# Adjusting a 70-residue minibinder against FAD:protein FMN transferase

The target is FAD:protein FMN transferase from Thermovibrio, possibly one domain of it.

Target sequence: MVRPEKRYYRRFQNPKGFKSFEVIAGESDLWIAVPESLYSPDLREGISEFVVELRSQIEVYGSSKEEFFTSLTPVEVEPIAPKVVRKMAVECRKCGVGPMAGVAGAVNLFVGRKLEEMGVNQFIIENGGDLFIKREEETLSLLISMNPKFDGKFGILVPPGEWGLSTSSSKFGHSLSLGRVQSATVLSRDPVFSDCCATYLGNSTSPEDALRRLNELDVEGALVFIDGKFVIKGNLKPVLIEPA

Starting binder, the first template: MSREEKKKIIEKLFRRFLRFLYDGGEESKERREGFRKAQEDLELLNELLSEDPDAFLVDVDEDEDEEEEE

Here is the predicted structure of the unmutated complex.
Amino acid sequence: MVRPEKRYYRRFQNPKGFKSFEVIAGESDLWIAVPESLYSPDLREGISEFVVELRSQIEVYGSSKEEFFTSLTPVEVEPIAPKVVRKMAVECRKCGVGPMAGVAGAVNLFVGRKLEEMGVNQFIIENGGDLFIKREEETLSLLISMNPKFDGKFGILVPPGEWGLSTSSSKFGHSLSLGRVQSATVLSRDPVFSDCCATYLGNSTSPEDALRRLNELDVEGALVFIDGKFVIKGNLKPVLIEPA
Amino acid sequence: MSREEKKKIIEKLFRRFLRFLYDGGEESKERREGFRKAQEDLELLNELLSEDPDAFLVDVDEDEDEEEEE
């Protein structure tokens, strides 16, 4: 029997002095770490209520404009649409993908902004395969395994600052992609853009296609594993992790 | 150096890195030195990648030409 495992062992380790908590709302399952001194049940409750509201804005919009939910290509949205909807549309247009490709990154971004409004200016937010990191120090992200042999042995060292780190690979149990891409990992300054780029790269049909696609993208770094080959760009700082 | 030379270096570094990840058995001074060298190789890899605006297609040879030599 497969034991249900929390993803946080595979995405990041809690930094010293941080406390983590989980927020579940519908299909959103967020793991959030904040400085321990700033954690309170009120913070958790406030973030939980905000996630519910944020999801409602997206759901209401897509109910009135179904192509927002269903399109695999960019969708134009109205200037009066909710901010999260507009952000999804704008960033995903940059990669030529549908706006839902950026939904996890968008939830992470807006939760991070809500944390800032509540006085929390350092955090890690993990949502599926997508991270939004704002820290004054480096953060070790454990590479989400596309291959169980790498589990716990390889990570990405994210520099100080504000970063989106997204992986397009399916969650465990989902697959190594039904296409040819085993994983696509993207680091950029914007978690929505990183999410959209990872999806775009995940749609690659060959290593040469992945190369062409990645050369179109203005990202800090990326690593694509496809057909037994790697396509690599920029400053994605992989590190080895010594066993205990 | 040329992009082709960079590509060959990157492929060599990545191949050594993957071999290190797959290798069982450890517990020796040579193993710990190998870990340290693999970390240095990754740092050189990152420098080479960051100096170039374009992506590299890296063919990591699964064939055992170098691993079969005993």

Nothing here was tested at the bench: the structures and the effects on binding were all computed, and whether any of these designs really binds is unknown.

1. The first variant carried K12F + F14M + E30K. In the binder's first helix, K12 had no steady contact with the target, while F14 packed against the target's F230 and I232. E30, in the second helix, also had no steady contact. The predicted binding was about the same, so the template was kept. F12 and K30 still found no steady partner, and M14 held F230 but lost I232. Elsewhere, the binder's N46 gained an H-bond to N235, while Y22 lost its packing on F150. These small exchanges probably offset one another.

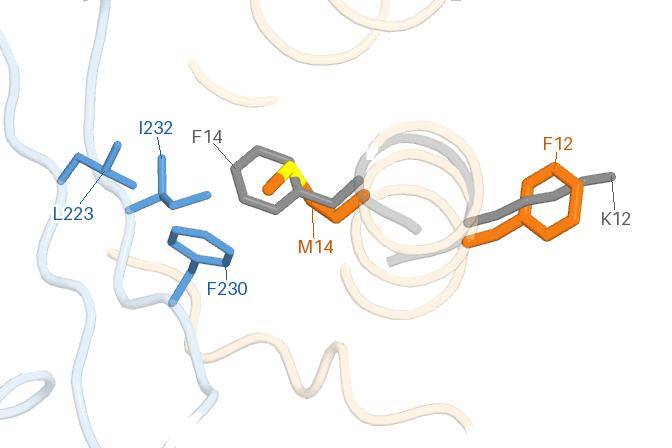
Close-up of F14M and K12F with target residues L223, F230 and I232; the old side chains are gray, the new ones orange and the target's residues blue. Dashes in these pictures mark polar contacts in a single prediction; the text follows the consensus of the predictions, so the two can differ.

2. Next came F17L + L18V + L21F + D54E. The first three sit along helix 1: F17 packed on F154 and L240, L18 on F150 and F230, and L21 on F150 and K153. D54, in a loop, only grazed N215 and K233. Again there was no real predicted change, and the template stayed. L17 kept F154 but not L240, whereas F21 now reached F154 and L240 as well as K153. V18 rested on K149 and F150, and E54 behaved like D54. One inference is that the larger ring at 21 made up for the smaller side chain at 17.

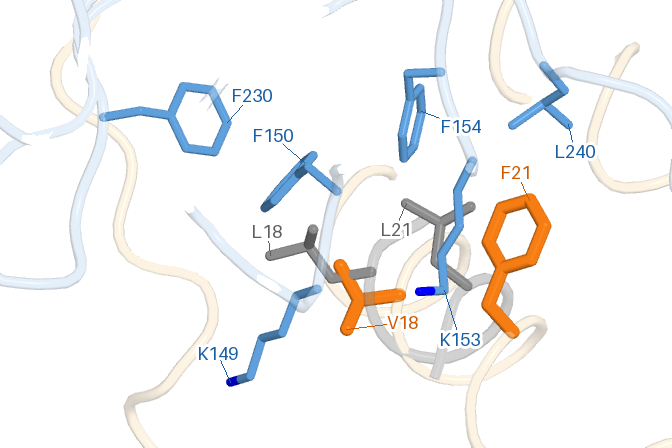
Close-up of L21F and L18V with target residues K149, F150, K153, F154, F230 and L240.

3. This variant combined A38V + Q39W + V58D + V60K. In helix 2, A38 lay close to L240 with little contact, and Q39 packed on L240 while its side chain made an H-bond to that residue's backbone. V58, in the binder's strand, shared a backbone H-bond with F230 and packed on it; V60, in the loop beyond, packed there too. The result was a large predicted loss, and the template was unchanged. The model could not place this variant reliably, so its new contacts can't be described. A likely contributor is the charge that V58D and V60K set beside the nonpolar ring of F230.

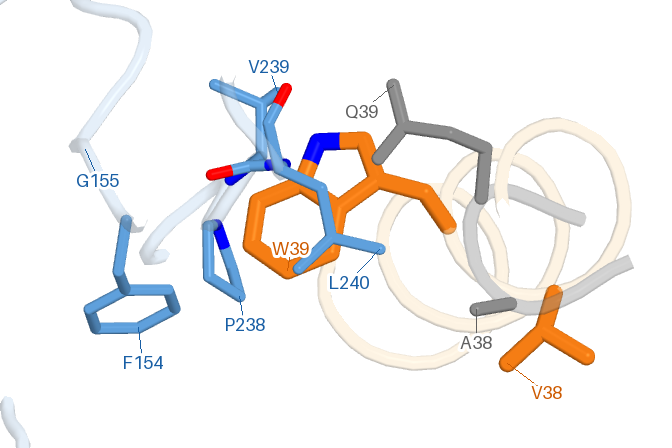
Close-up of Q39W and A38V, with the variant laid onto the earlier design's pose, and target residues F154, G155, P238, V239 and L240.

4. Then F14I + F17Y + A55E. F14 packed on F230 and I232, and F17 on F154 and L240. A55, in the loop before the strand, packed on L214 and K233, and its backbone made an H-bond to N215. This variant was predicted to bind far more weakly, and the template carried on. No dependable placement came out of the model. A plausible reason is size: glutamate is much bulkier than the alanine that had fitted at 55. The three changes were not separated, though.

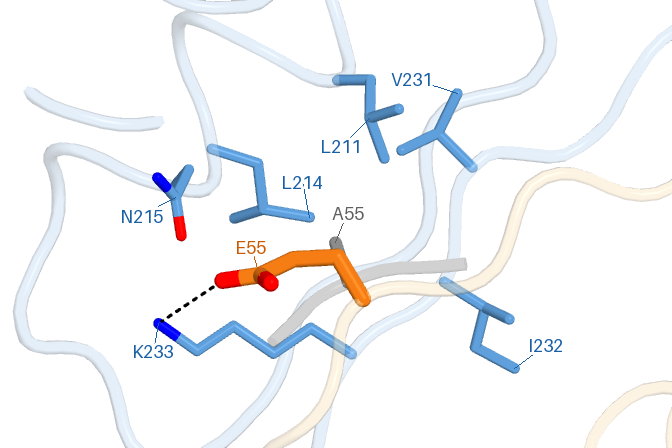
Close-up of A55E with target residues L211, L214, N215, V231, I232 and K233.

5. The next three changes were F14E + L21A + L57I. F14 again faced F230 and I232, and L21 covered F150 and K153. L57, in the strand, packed on P207, E208, L211 and K229. Predicted binding fell sharply, so the template remained in place. Once more the pose was too uncertain to read. F14E probably hurt, since it put a negative charge where a nonpolar ring had met nonpolar neighbors.

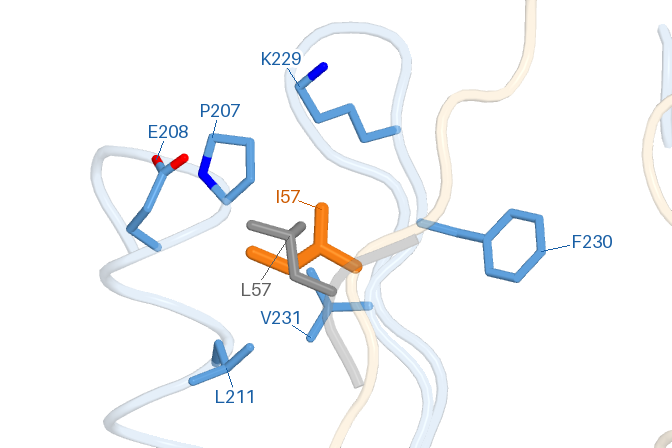
Close-up of L57I with target residues P207, E208, L211, K229, F230 and V231.

6. Here the set was F14M + G25L + N46H + S50V. F14 packed on F230 and I232; G25, in the loop between the helices, had no steady contact. In helix 2, N46 packed on K237 and P238, and S50 lay near G234 and N235 with little contact. This one was predicted to bind more tightly, and it became the new template. M14 kept F230, L25 now packed on K153, H46 made an H-bond to N235 while still packing on K237, and V50 settled against N235. The gain may reflect the larger side chains at 25 and 50 reaching the target, but the four changes were not tested apart.

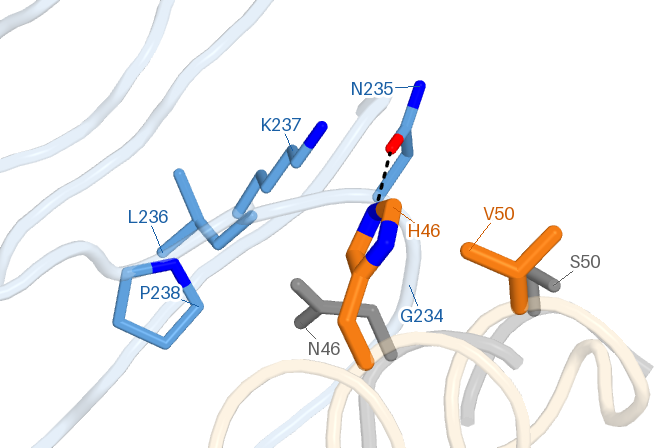
Close-up of N46H and S50V with target residues G234, N235, L236, K237 and P238.

7. On that template came F20Y + Y22E + F56V + L57F. In helix 1, F20 packed on L240 and Y22 on K149 and F150. In the strand, F56 shared a backbone H-bond with I232, and L57 packed on P207, E208, L211 and K229. The predicted loss was large, and the template was not replaced. E22 did form a salt bridge with K149, but it gave up F150. Y20 lost its steady contact, F57 kept only P207 and K229, and V56 held the backbone H-bond. The new charge pair apparently did not repay the lost nonpolar packing.

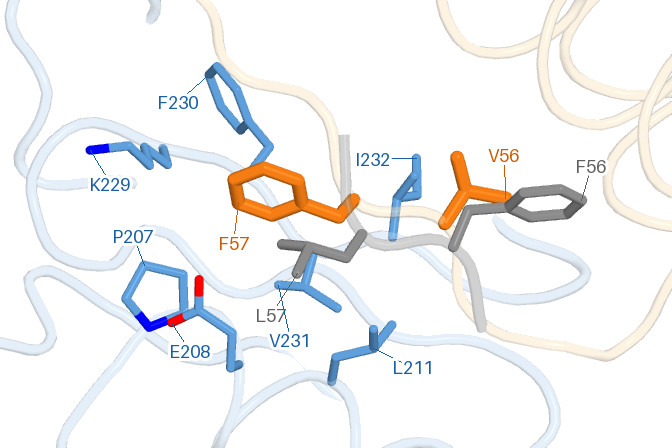
Close-up of L57F and F56V with target residues P207, E208, L211, K229, F230, V231 and I232.

8. Now Y22N + R31V + A55Y + D59Q. Y22 packed on K149 and F150; R31, in helix 2, packed on P243. A55 packed on L214 and K233 with its backbone H-bond to N215, and D59, in the loop after the strand, lay near K229 with little contact. A severe weakening was predicted, and the template held. The modelled complex was not reliable enough to give contacts. Asparagine is smaller than tyrosine and has no ring, so it probably covered K149 and F150 less well.

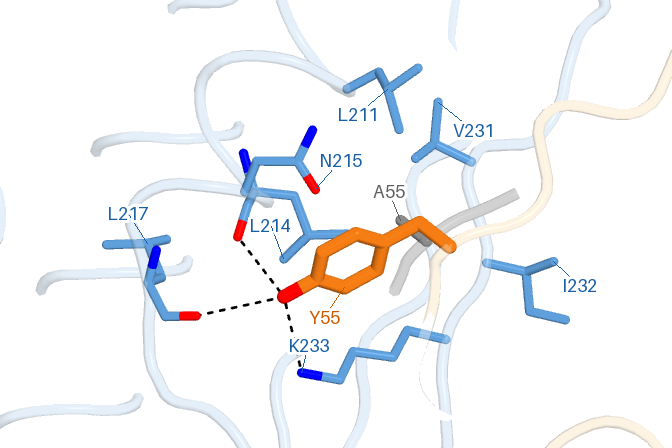
Close-up of A55Y with target residues L211, L214, N215, L217, V231, I232 and K233.

9. The following variant made A38M + Q39W + L57W. A38 had little contact with L240, the Q39 side chain made an H-bond to the backbone of L240, and L57 covered P207, E208, L211 and K229. It was predicted to bind more weakly, though not drastically so, and the template stayed. M38 now packed on L240, but W39 had little contact there and its H-bond was gone. W57 gained V231 and lost P207 and E208. F17 also shifted from L240 to F230 and P238. The lost H-bond at 39 is one likely cost.

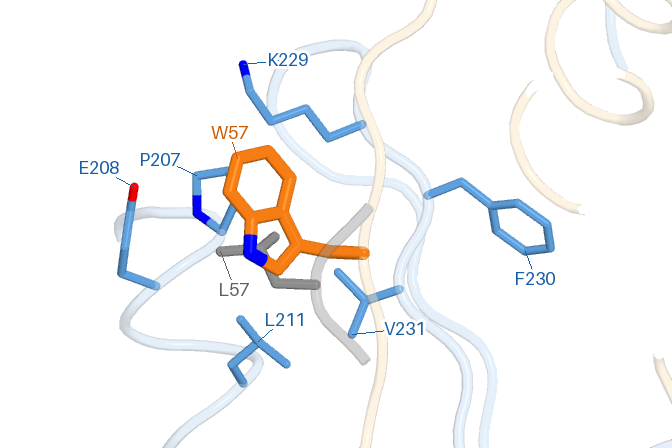
Close-up of L57W with target residues P207, E208, L211, K229, F230 and V231.

10. Then F35L + L42Y + F56H. In helix 2, F35 packed on L240, I241 and E242, and L42 on P238, V239 and L240. F56 shared its backbone H-bond with I232. The model predicted a large loss, leaving the template as it was. L35 kept only L240. Y42 gained an H-bond to the backbone of K237 and packed on K237 and P238, but left V239 and L240. H56 kept the backbone H-bond, while Q39 lost its own to L240. Leucine's smaller side chain probably explains the reduced cover at 35.

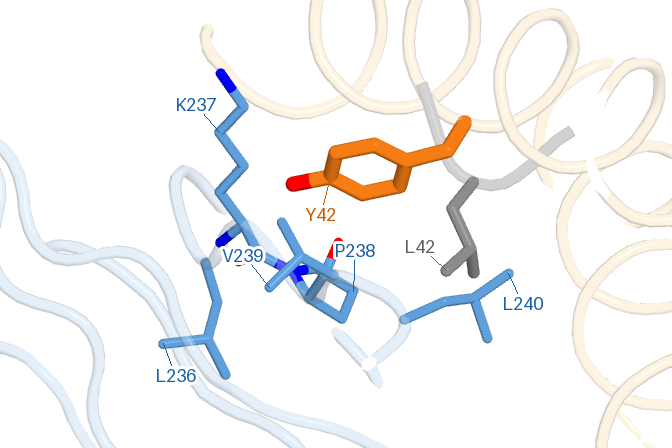
Close-up of L42Y with target residues L236, K237, P238, V239 and L240.

11. L42Y came back in different company: Y22F + L42Y + V50A. Y22 packed on K149 and F150, L42 on P238, V239 and L240, and V50 on N235. Predicted binding was weaker, and the template was retained. F22 kept F150 but lost K149; Y42 again moved to K237 and P238, this time without the H-bond; and A50 touched nothing steadily. F35 lost I241, and Q39 lost its H-bond to L240. At 50, alanine was probably too small to reach N235.

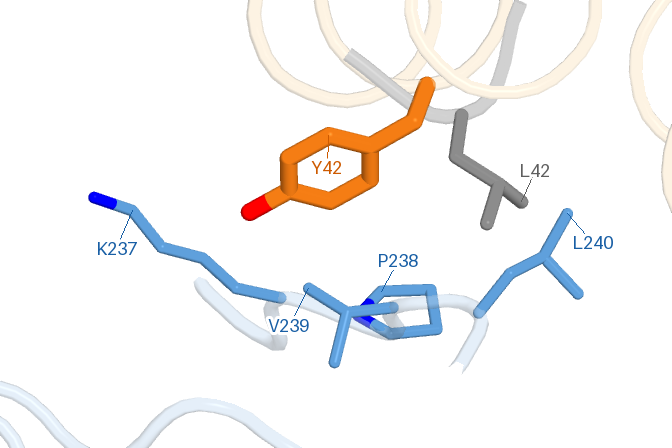
Close-up of L42Y with target residues K237, P238, V239 and L240.

12. The next set was L25M + H46D + P53A + V60P. L25 packed on K153, H46 made an H-bond to N235 and packed on K237, P53 in its loop had little contact with K233, and V60 packed on F230. A predicted loss followed, and the template went on unchanged. M25 had less contact with K153. D46 packed on K237 and P238 but no longer made the H-bond to N235, while A53 and P60 behaved much like their predecessors. The missing H-bond is a reasonable suspect.

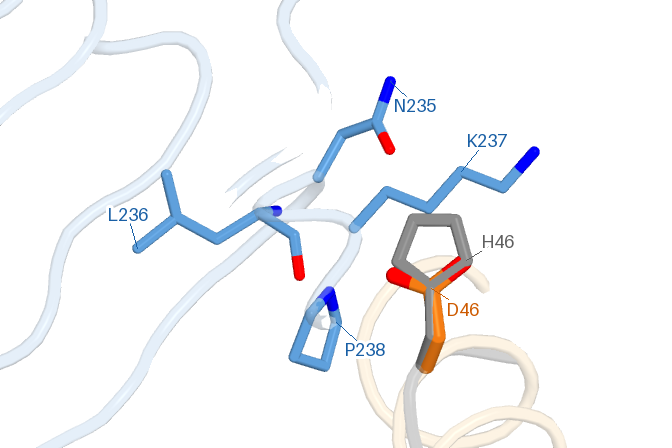
Close-up of H46D with target residues N235, L236, K237 and P238.

13. This variant brought R31Y + D54K + V58I. R31 packed on P243, D54 had little contact with N215 and K233, and V58 shared its backbone H-bond with F230. It was predicted to bind more tightly and took over as the template. Y31 still packed on P243, and K54 looked no different from D54 in its contacts. I58 kept the backbone H-bond and also packed on F230, which fits isoleucine's larger nonpolar side chain. D59, itself unchanged, gained a salt bridge with K229, while F20 and L42 lost L240. The share owed to each change is unknown.

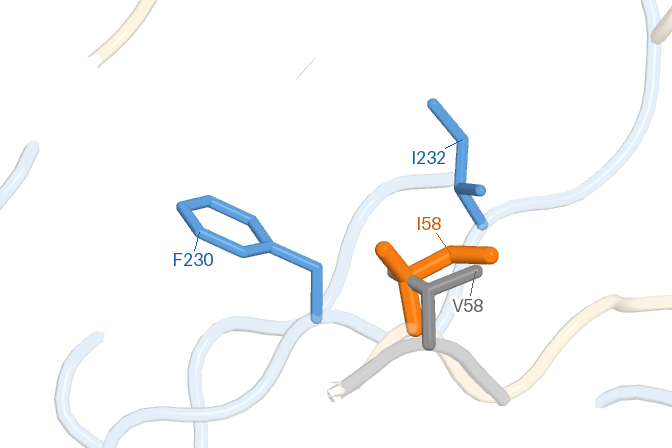
Close-up of V58I with target residues F230 and I232.

14. From the new template came V50T + K54L + F56L + D59E. V50 packed on N235, and K54 had little contact with N215 and K233. F56 held its backbone H-bond with I232, and D59 its salt bridge with K229. The predicted loss was large, and the template was not updated. Yet T50 still packed on N235, L54 now packed on N215, L56 kept the backbone H-bond and E59 kept the salt bridge. L18 lost F230 and L57 lost E208, but the contacts don't really explain so large a drop.

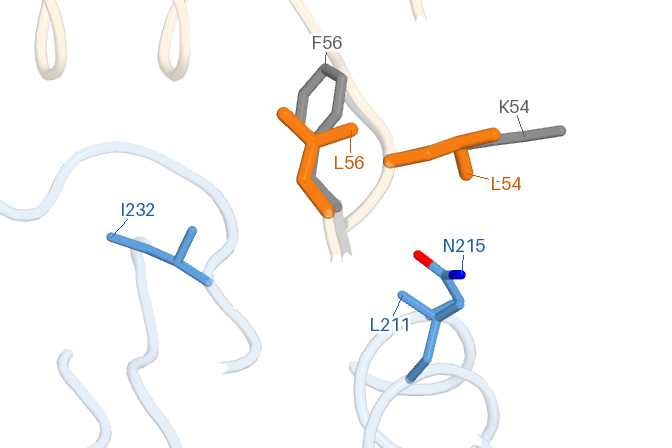
Close-up of F56L and K54L with target residues L211, N215 and I232.

15. Here the changes were F17P + F35I + L49F + I58L. F17 packed on F154 and L240; F35 on L240, I241 and E242; L49, in helix 2, on I232; and I58 on F230, alongside its backbone H-bond. Binding was predicted to be far weaker, and the template survived. The model offered no trustworthy arrangement to inspect. Proline tends to disrupt a helix, so F17P probably did much of the harm, though the other three can't be cleared.

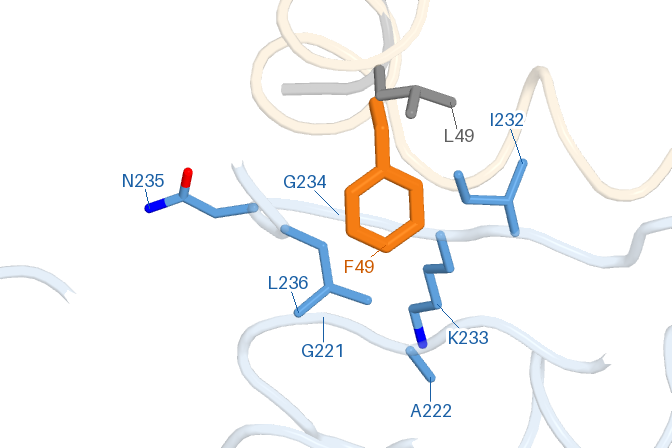
Close-up of L49F, with the variant laid onto the earlier design's pose, and target residues G221, A222, I232, K233, G234, N235 and L236.

16. A38V + L42K + D59Q followed. A38 had little contact with L240, L42 packed on P238 and V239, and D59 held its salt bridge with K229. This too brought a large predicted loss, and the template stood. V38 now packed on L240, but K42 had little left of its contact with P238 and V239, and Q59 kept its packing on K229 without the salt bridge. Putting a charge at 42 and removing one at 59 both plausibly hurt.

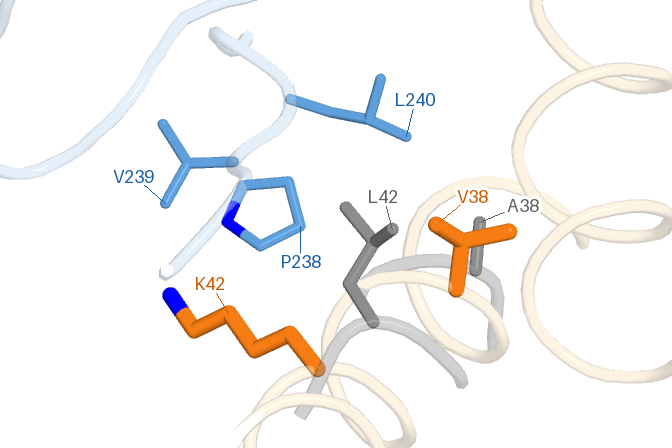
Close-up of L42K and A38V with target residues P238, V239 and L240.

The overall best was therefore the variant from paragraph 13. It differs from the starting binder by F14M, G25L, R31Y, N46H, S50V, D54K and V58I, and is predicted to bind far more tightly than that start.

Best binder: MSREEKKKIIEKLMRRFLRFLYDGLEESKEYREGFRKAQEDLELLHELLVEDPKAFLIDVDEDEDEEEEE

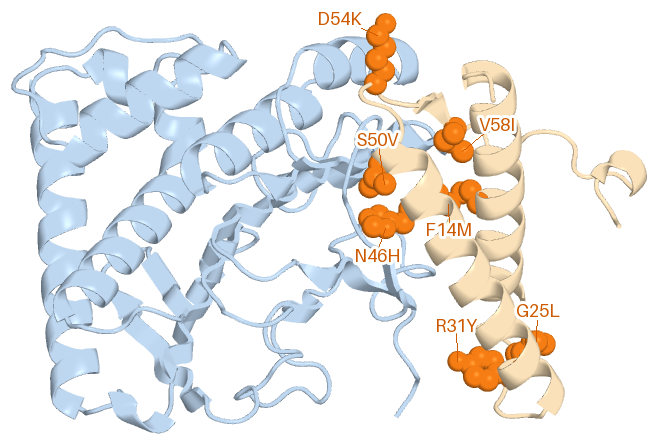
The whole final complex, with the target in pale blue, the binder in pale orange and the side chains that differ from the start as orange spheres.

So what does this target seem to want? The predictions favor a nonpolar, partly aromatic first helix. F17, L18 and L21 cover F150, K153, F154, F230 and L240, and Y22 lies on K149. Position 17 tolerated leucine when 21 became phenylalanine, but proline there is best avoided. At 22, glutamate, asparagine and phenylalanine all appeared in weaker variants.

On the second helix, the predictions favor F35 and L42 against the stretch from P238 to E242, with Q39 making its H-bond to L240. Smaller side chains at 35, tryptophan at 39, and tyrosine or lysine at 42 all came with losses. Farther along, H46 and V50 suit N235; aspartate at 46, and alanine or threonine at 50, did not help in the mixtures tried.

At the strand, the predictions favor keeping A55 small, F56 and L57 as they are, and isoleucine at 58 beside F230. The backbone H-bonds at 56 alone were not enough, since they persisted in variants that fared badly. Just beyond, D59 pairs with K229, and even glutamate, which kept that pairing, sat in a losing set. Charge facing F230 is best avoided.

Most of these changes were tried together, so each lesson about a single position is a lead to test alone.